Mutating a minibinder against a bacteriocin immunity protein

The target is a bacteriocin immunity protein from Periweissella cryptocerci.

Target sequence: MVITHSSGCYVSDRRSRQPVSIERWLISMHNEKRIALGKNSEELVDVLYNSIDMTNNTKLTELKAVLLKVFKHLQAGEAPEGLLNKLVNYINFNAYTEGYYFTDEQQQIIRELTDIGNRAGVNSRYRSNYGDVSQF

Starting binder sequence: QSEFSRLIARFIIEDKNGRKLIINVPLGEKSPEEIREQIEDFKRFVKKNKKKLRKKGVKNFDKVDRKGREILRKIEKRLQ

Backbone model:
Amino acid sequence: MVITHSSGCYVSDRRSRQPVSIERWLISMHNEKRIALGKNSEELVDVLYNSIDMTNNTKLTELKAVLLKVFKHLQAGEAPEGLLNKLVNYINFNAYTEGYYFTDEQQQIIRELTDIGNRAGVNSRYRSNYGDVSQF
Amino acid sequence: QSEFSRLIARFIIEDKNGRKLIINVPLGEKSPEEIREQIEDFKRFVKKNKKKLRKKGVKNFDKVDRKGREILRKIEKRLQ
Repeated sequence: MVITHSSGCYVSDRRSRQPVSIERWLISMHNEKRIALGKNSEELVDVLYNSIDMTNNTKLTELKAVLLKVFKHLQAGEAPEGLLNKLVNYINFNAYTEGYYFTDEQQQIIRELTDIGNRAGVNSRYRSNYGDVSQF
Repeated sequence: QSEFSRLIARFIIEDKNGRKLIINVPLGEKSPEEIREQIEDFKRFVKKNKKKLRKKGVKNFDKVDRKGREILRKIEKRLQ
């Protein structure tokens, strides 16, 4: 927080003495939303990763490896929307062709990831890709 | 222009058992030519995986190609 109240009074903590423009306020709000989206995306991928039981299903090995790679990219600050669109398209294709299914809880996580990935069109340079693990 | 920023092409492939493969392609503010390229990429992907998809009971591949052309026609009409 740059300003704790509107007076010019200095307090020892987070109050800013600098003028705050509406442009800087809008940029700060945008950055906070981007950080929150990134952390939410990380958490969704982490929960999905940890929910996958490979004990009796070796077909899930590739999926867990992909989820780990995506998690590390998000942790490093990669923009979530395009990455998650690619992830969800991979998940849908791999689950379909390998014949495995998700629990209701996992499906809810995948729906939330899908909603984030569907925002990728806001970035005009984003281009979808359709299922090769090399994209991760 | 900006009305297309949230445009998504959804491709749905359904097998005989009712299971659906759903692929979402966010189009955003791409030009009609860029959108065509994205749809052609998807069609190539389906063709490359035709054997796997047939094994799962997917039958009507010509419908995917027709749907892609229909989507392009609609998008190009709205941009004129």

All structures and binding changes here are computed predictions, not measurements.

The first trial makes two mutations in the starting binder, E37D and F45Y. Both sit in its first helix, where Glu37 forms a salt bridge with target Arg127 and Phe45 rests against target Phe93 and Tyr130. Under this pair, the interface is predicted to become weaker, so the starting design remains the baseline, the best design so far. Asp37 only grazes Arg127, while Tyr45 keeps the ring contacts and hydrogen-bonds to the backbone of target Gly131. The binder shifts, and its Lys30 loses its hydrogen bonds to the target. The shorter acid may reach Arg127 poorly, but either mutation could be responsible.

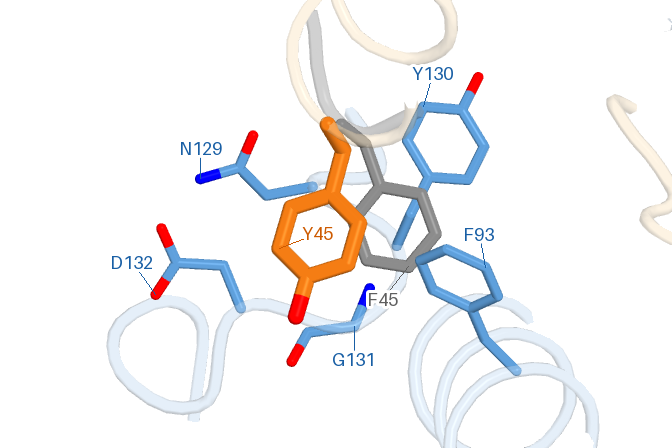
F45Y, with the old binder laid onto the new pose, the old side chain in gray, the new one in orange, and target residues including Phe93, Tyr130 and Gly131 in blue. In every panel, a dashed line is a polar contact in that particular model; a bond that most other predictions lack is treated as absent in the text.

The next trial, F45D, replaces the same binder ring, between target Phe93 and Tyr130, with a small acid. Carrying it, the modeled complex appears far less stable than the baseline. No reliable pose emerges. The likely cost is the loss of a broad nonpolar surface, together with a charge left poorly solvated beside aromatic rings.

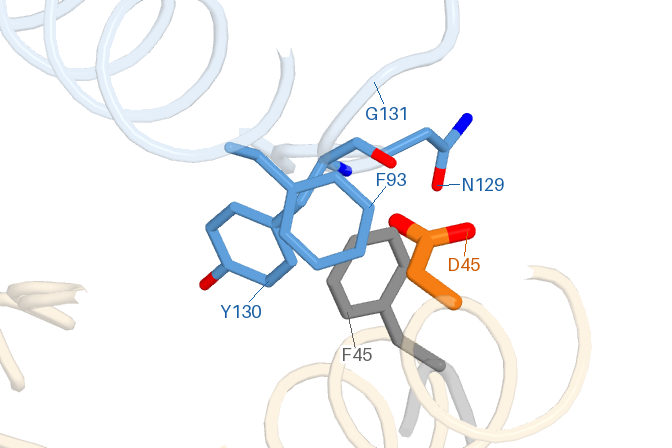
F45D beside target Phe93, Tyr130 and Gly131.

Consider I13F, in the binder's first strand, where Ile13 has no consistent contact with the target. It tends to improve predicted binding and joins the baseline. Phe13 makes no steady contact either, although binder Gln38 now lies against target Ser128. The larger side chain may help the binder's own packing, which the interface contacts cannot confirm.

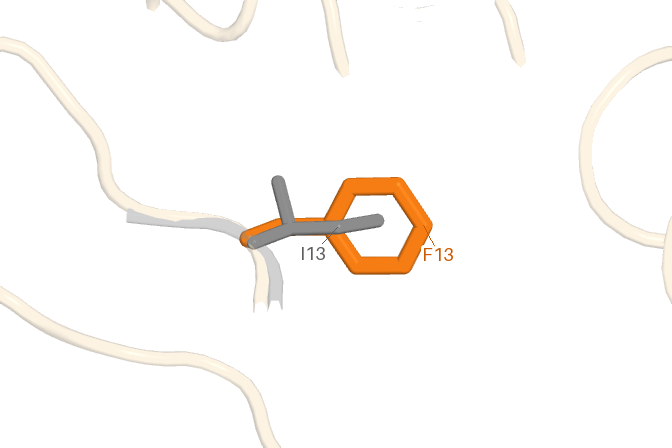
I13F, with no target residue near enough to draw.

What is modeled next is E37W, replacing the binder glutamate that pairs with target Arg127, and it appears to impair binding. The tryptophan still lies against the arginine, but the salt bridge is gone. In this pose, an opposite charge seems to serve better than a large ring.

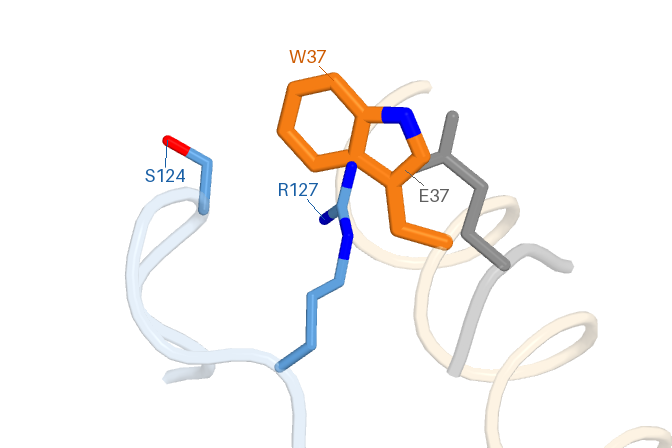
E37W near target Ser124 and Arg127, with the old binder laid onto the new pose.

I23G and P26L come together. Binder Ile23, in the second strand, touches target Asn89 and Tyr130, while Pro26, in the following loop, touches target Asn85, Ala120 and Tyr126. Under these mutations, the interface is expected to become much weaker. The binder can no longer be placed with confidence. Glycine removes a side chain and favors strands poorly, and leucine relaxes the restraint of proline, so either or both may loosen this segment.

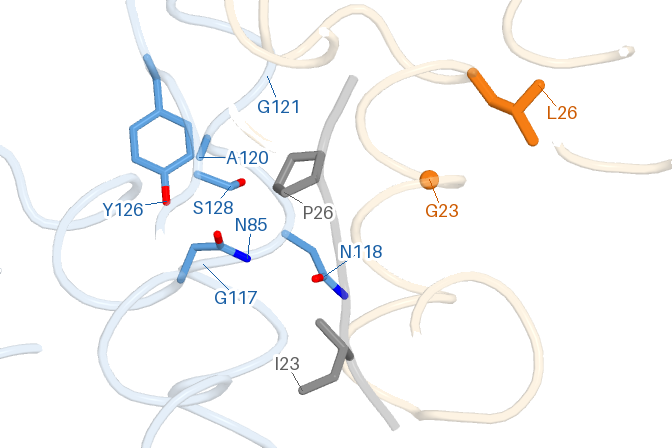
P26L and I23G laid onto the earlier pose, near target Asn85, Asn118, Ala120 and Tyr126.

F13Q puts a polar amide in place of binder Phe13, which has no steady partner on the target. Carrying it, the predicted complex appears less stable than the baseline. Gln13 just brushes target Tyr96, which explains little. The result fits the idea that a hydrophobic residue here supports the binder's fold.

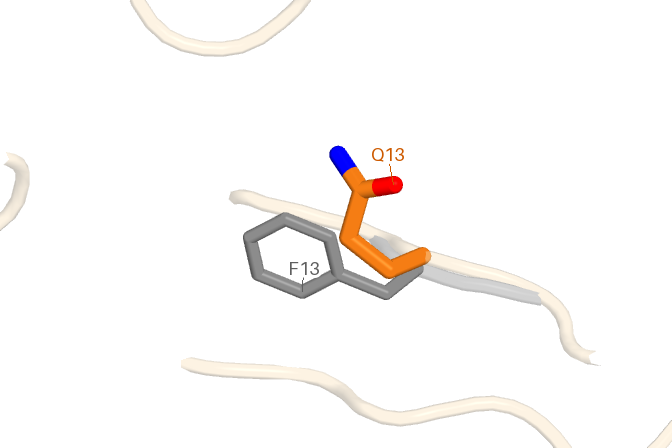
F13Q, with no target residue close enough to show.

Now consider F13Y with N49D. Binder Phe13 lacks a regular target contact, whereas Asn49, in the first helix, leans on target Phe93. The pair tends to worsen predicted binding greatly, and yields no dependable pose. A charge beside Phe93 could be costly, as could a hydroxyl at position 13, and this trial cannot separate the two.

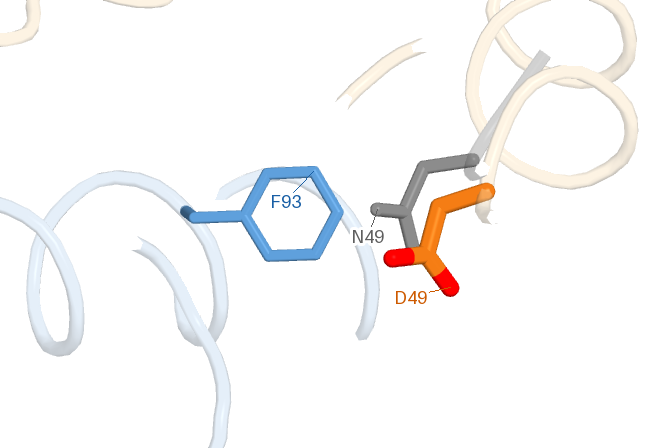
N49D laid onto the earlier pose, beside target Phe93.

The next case is I22L, in the binder's second strand, where the backbone of Ile22 hydrogen-bonds to target Asn92. As modeled, it appears to impair binding. Leu22 keeps that bond, so the contacts offer no explanation. One possibility is that isoleucine, which branches close to the backbone, holds the strand shape better.

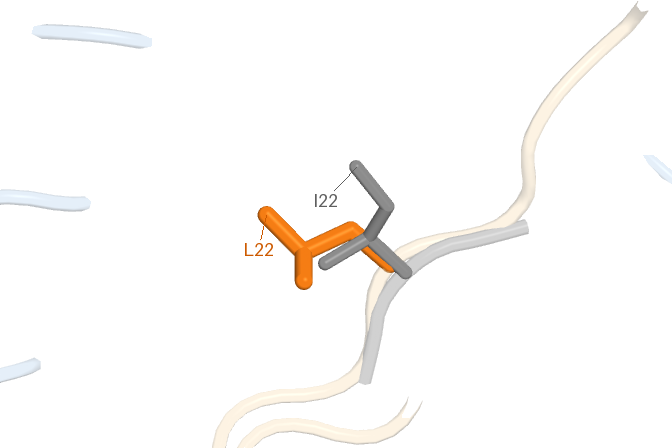
I22L, with no target residue within drawing range.

R19L changes another residue of that strand. Binder Arg19 hydrogen-bonds to the backbone of target Ala95 and Tyr100 and lies against Tyr96 and Tyr101. Under this mutation, the interface is predicted to become weaker. Leu19 retains only the Tyr96 contact, and the binder shifts. Leucine offers nonpolar surface but cannot donate side-chain hydrogen bonds, which probably accounts for the loss.

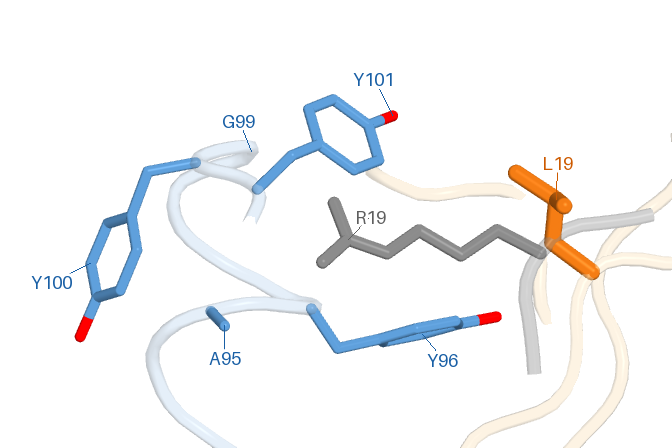
R19L among target Ala95, Tyr96, Tyr100 and Tyr101.

L21Y enlarges binder Leu21, a second-strand residue nestled against target Asn92, Phe93 and Tyr96. Carrying it, the computed complex appears far less stable than the baseline. Tyr21 touches the same residues, but binder Arg19 loses its hydrogen bond to target Ala95. The ring may be too bulky for this spot, since having the same neighbors does not guarantee the same fit.

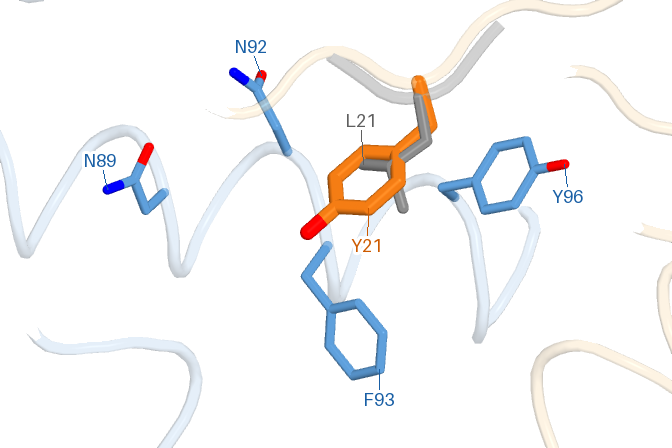
L21Y against target Asn89, Asn92, Phe93 and Tyr96, with the old binder laid onto the new pose.

Consider R19K, which keeps the positive charge of the binder arginine that reaches the backbone of target Ala95 and Tyr100. It tends to worsen predicted binding. Lys19 makes neither hydrogen bond and only skims target Tyr96 and Tyr101, while binder Leu53 loses touch with Tyr96. Charge alone seems insufficient without the reach and multiple donors of arginine's guanidinium group.

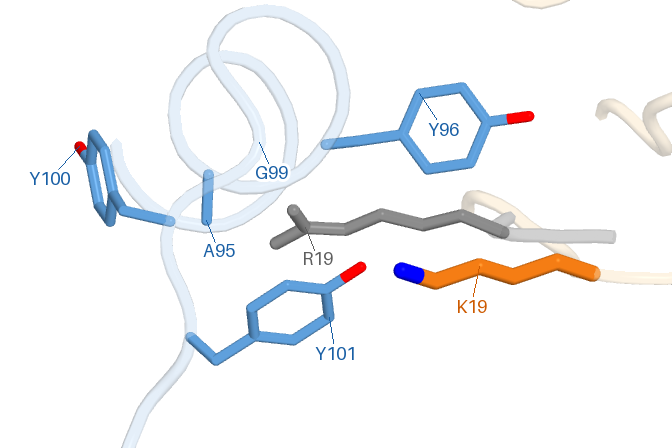
R19K with target Ala95, Tyr96, Tyr100 and Tyr101.

Modeled next are I23Q and F45I, at the binder isoleucine touching target Asn89 and Tyr130 and the phenylalanine touching target Phe93 and Tyr130. Together they appear to impair binding severely. Both new residues keep those partners, and Gln23 adds a hydrogen bond to the Asn89 backbone. The pose shifts, and binder Lys52 gains a salt bridge to target Glu98. Poorer nonpolar packing around Tyr130 may outweigh these gains, though neither mutation can be singled out.

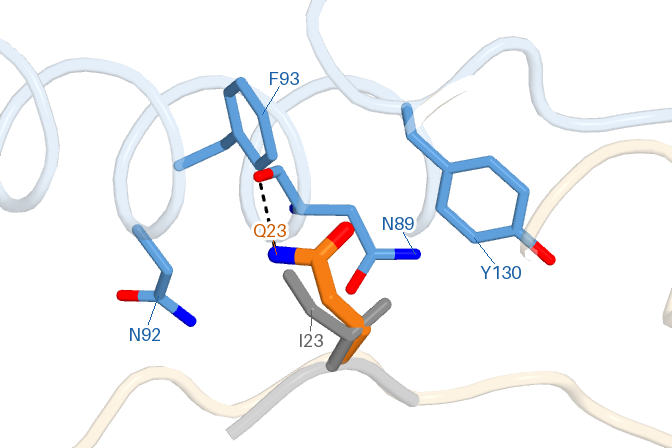
I23Q near target Asn89, Phe93 and Tyr130, with the old binder laid onto the new pose.

R19Y puts an aromatic ring where binder Arg19 meets target Tyr96, Tyr101 and the nearby backbone. Under it, the interface is expected to become weaker. Tyr19 makes only glancing contact with Tyr96, and the binder moves. Leucine, lysine and tyrosine all lose the hydrogen bonds to the target backbone, suggesting that these bonds are what makes arginine valuable.

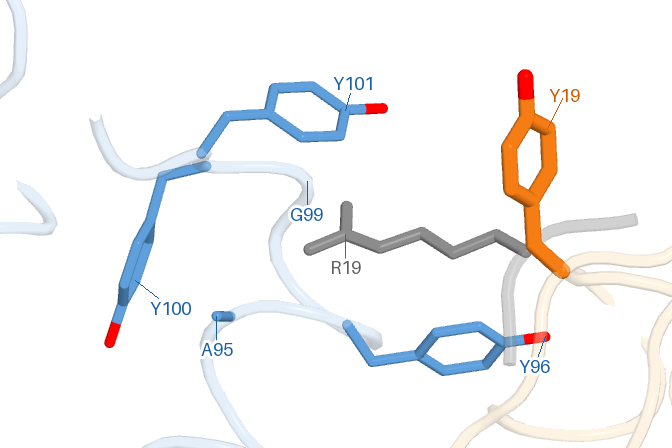
R19Y alongside target Ala95, Tyr96, Tyr100 and Tyr101.

I8P and K30L both alter binder loops. Ile8 touches target Asn118, and Lys30 hydrogen-bonds to the backbone of target Ser124 and Tyr126. Carrying both, the modeled complex appears more stable than the baseline, and the pair is carried forward. Pro8 still touches Asn118, while Leu30 gives up the hydrogen bonds and settles against target Gly121. In the shifted pose, binder Glu34 gains a salt bridge with target Arg125, and binder Gln38 leaves target Arg127 and Ser128 to bond with the Tyr126 backbone. Proline may stiffen its loop, and leucine may let the helix seat differently, but the credit belongs to the pair.

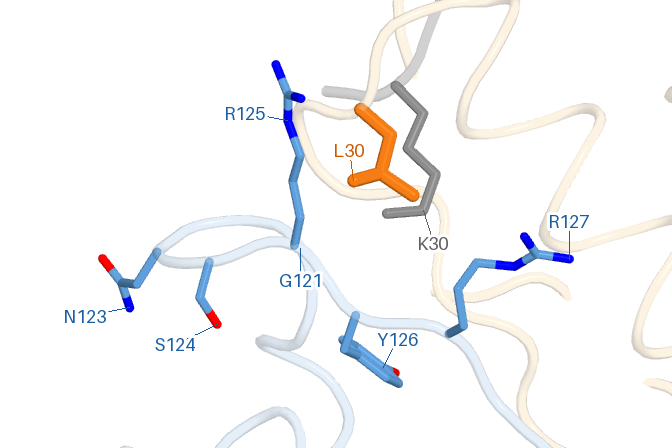
K30L near target Gly121, Ser124, Arg125 and Tyr126.

Now take L30F with F45Y, where binder Leu30 meets target Gly121 and binder Phe45 meets target Phe93 and Tyr130. The combination tends to worsen predicted binding sharply. Yet Phe30 adds contact with target Ser124, and Tyr45 hydrogen-bonds to the backbone of target Tyr130 and Gly131, although binder Gln38 loses its bond to target Tyr126. These contacts do not readily explain so large a drop. Both trials containing F45Y fare worse, which casts suspicion on the hydroxyl without isolating it.

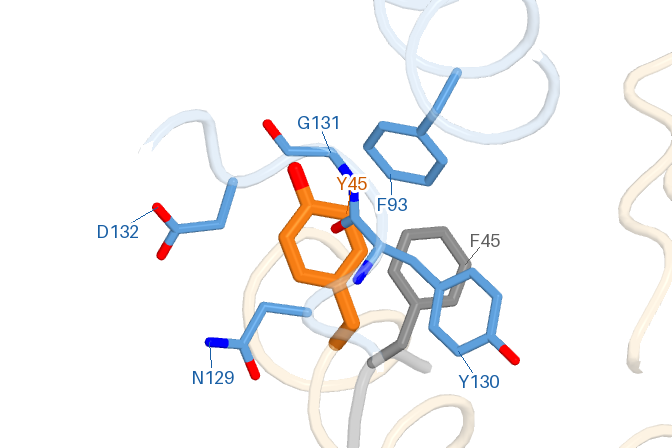
F45Y next to target Phe93, Tyr130 and Gly131.

What is modeled in this trial is R69E, a charge reversal in the binder's second helix, where Arg69 has no lasting target contact. It appears to leave binding essentially unaffected, and the baseline stays as it is. Glu69 also finds no steady partner, so the position probably matters little to the interface.

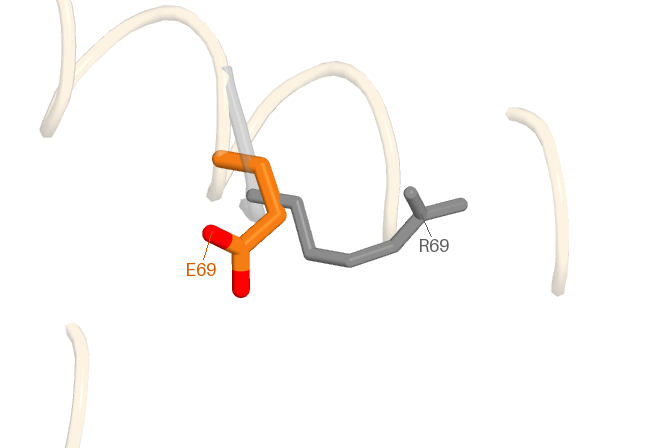
R69E, with no target residue near enough to appear.

The best design overall carries I13F, I8P and K30L. It is predicted to bind far better than the starting design, and its interface is modeled with confidence.

Final binder sequence: QSEFSRLPARFIFEDKNGRKLIINVPLGELSPEEIREQIEDFKRFVKKNKKKLRKKGVKNFDKVDRKGREILRKIEKRLQ

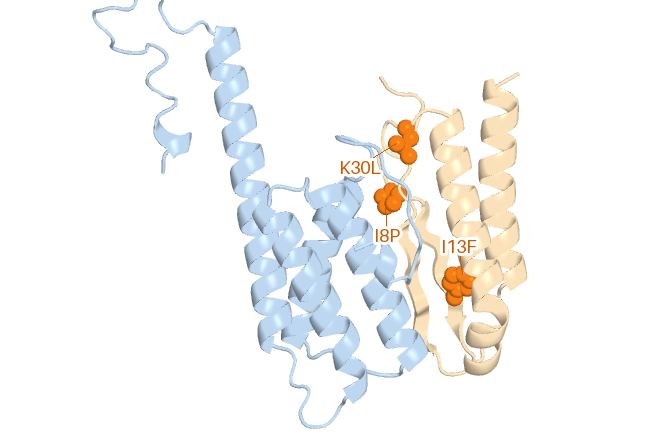
The whole final complex, with the target in pale blue, the binder in pale orange and the side chains that differ from the start as orange spheres.

The predictions favor a binder that covers target Phe93, Tyr96 and Tyr130 with well-fitted nonpolar side chains: leucine at binder position 21, isoleucine at 23 and phenylalanine at 45. Around these, the backbone of binder Ile22 and Asn24 hydrogen-bonds to target Asn92, Asn85 and Asn89, with isoleucine preferred to leucine at 22. Binder position 19 does best with arginine, which reaches the target backbone at Ala95 and Tyr100.

Along the first helix, the favored design presents acids to the target's arginines, with binder Glu34 pairing with Arg125, Asp41 pairing with Arg127, and Glu37 lying against Arg127. The predictions also favor phenylalanine at binder position 13, apparently indirectly, and Pro8 together with Leu30.

They argue most strongly against tyrosine at binder position 21 and aspartate at 45, and also against tryptophan at 37, glutamine at 13 and every replacement tried for Arg19. Glycine or glutamine at 23, tyrosine or isoleucine at 45, leucine at 26, phenylalanine at 30, tyrosine at 13 and aspartate at 37 or 49 are suspect only from paired mutations. Near the target's aromatic patch, the predictions favor keeping the nonpolar fit over adding hydrogen bonds.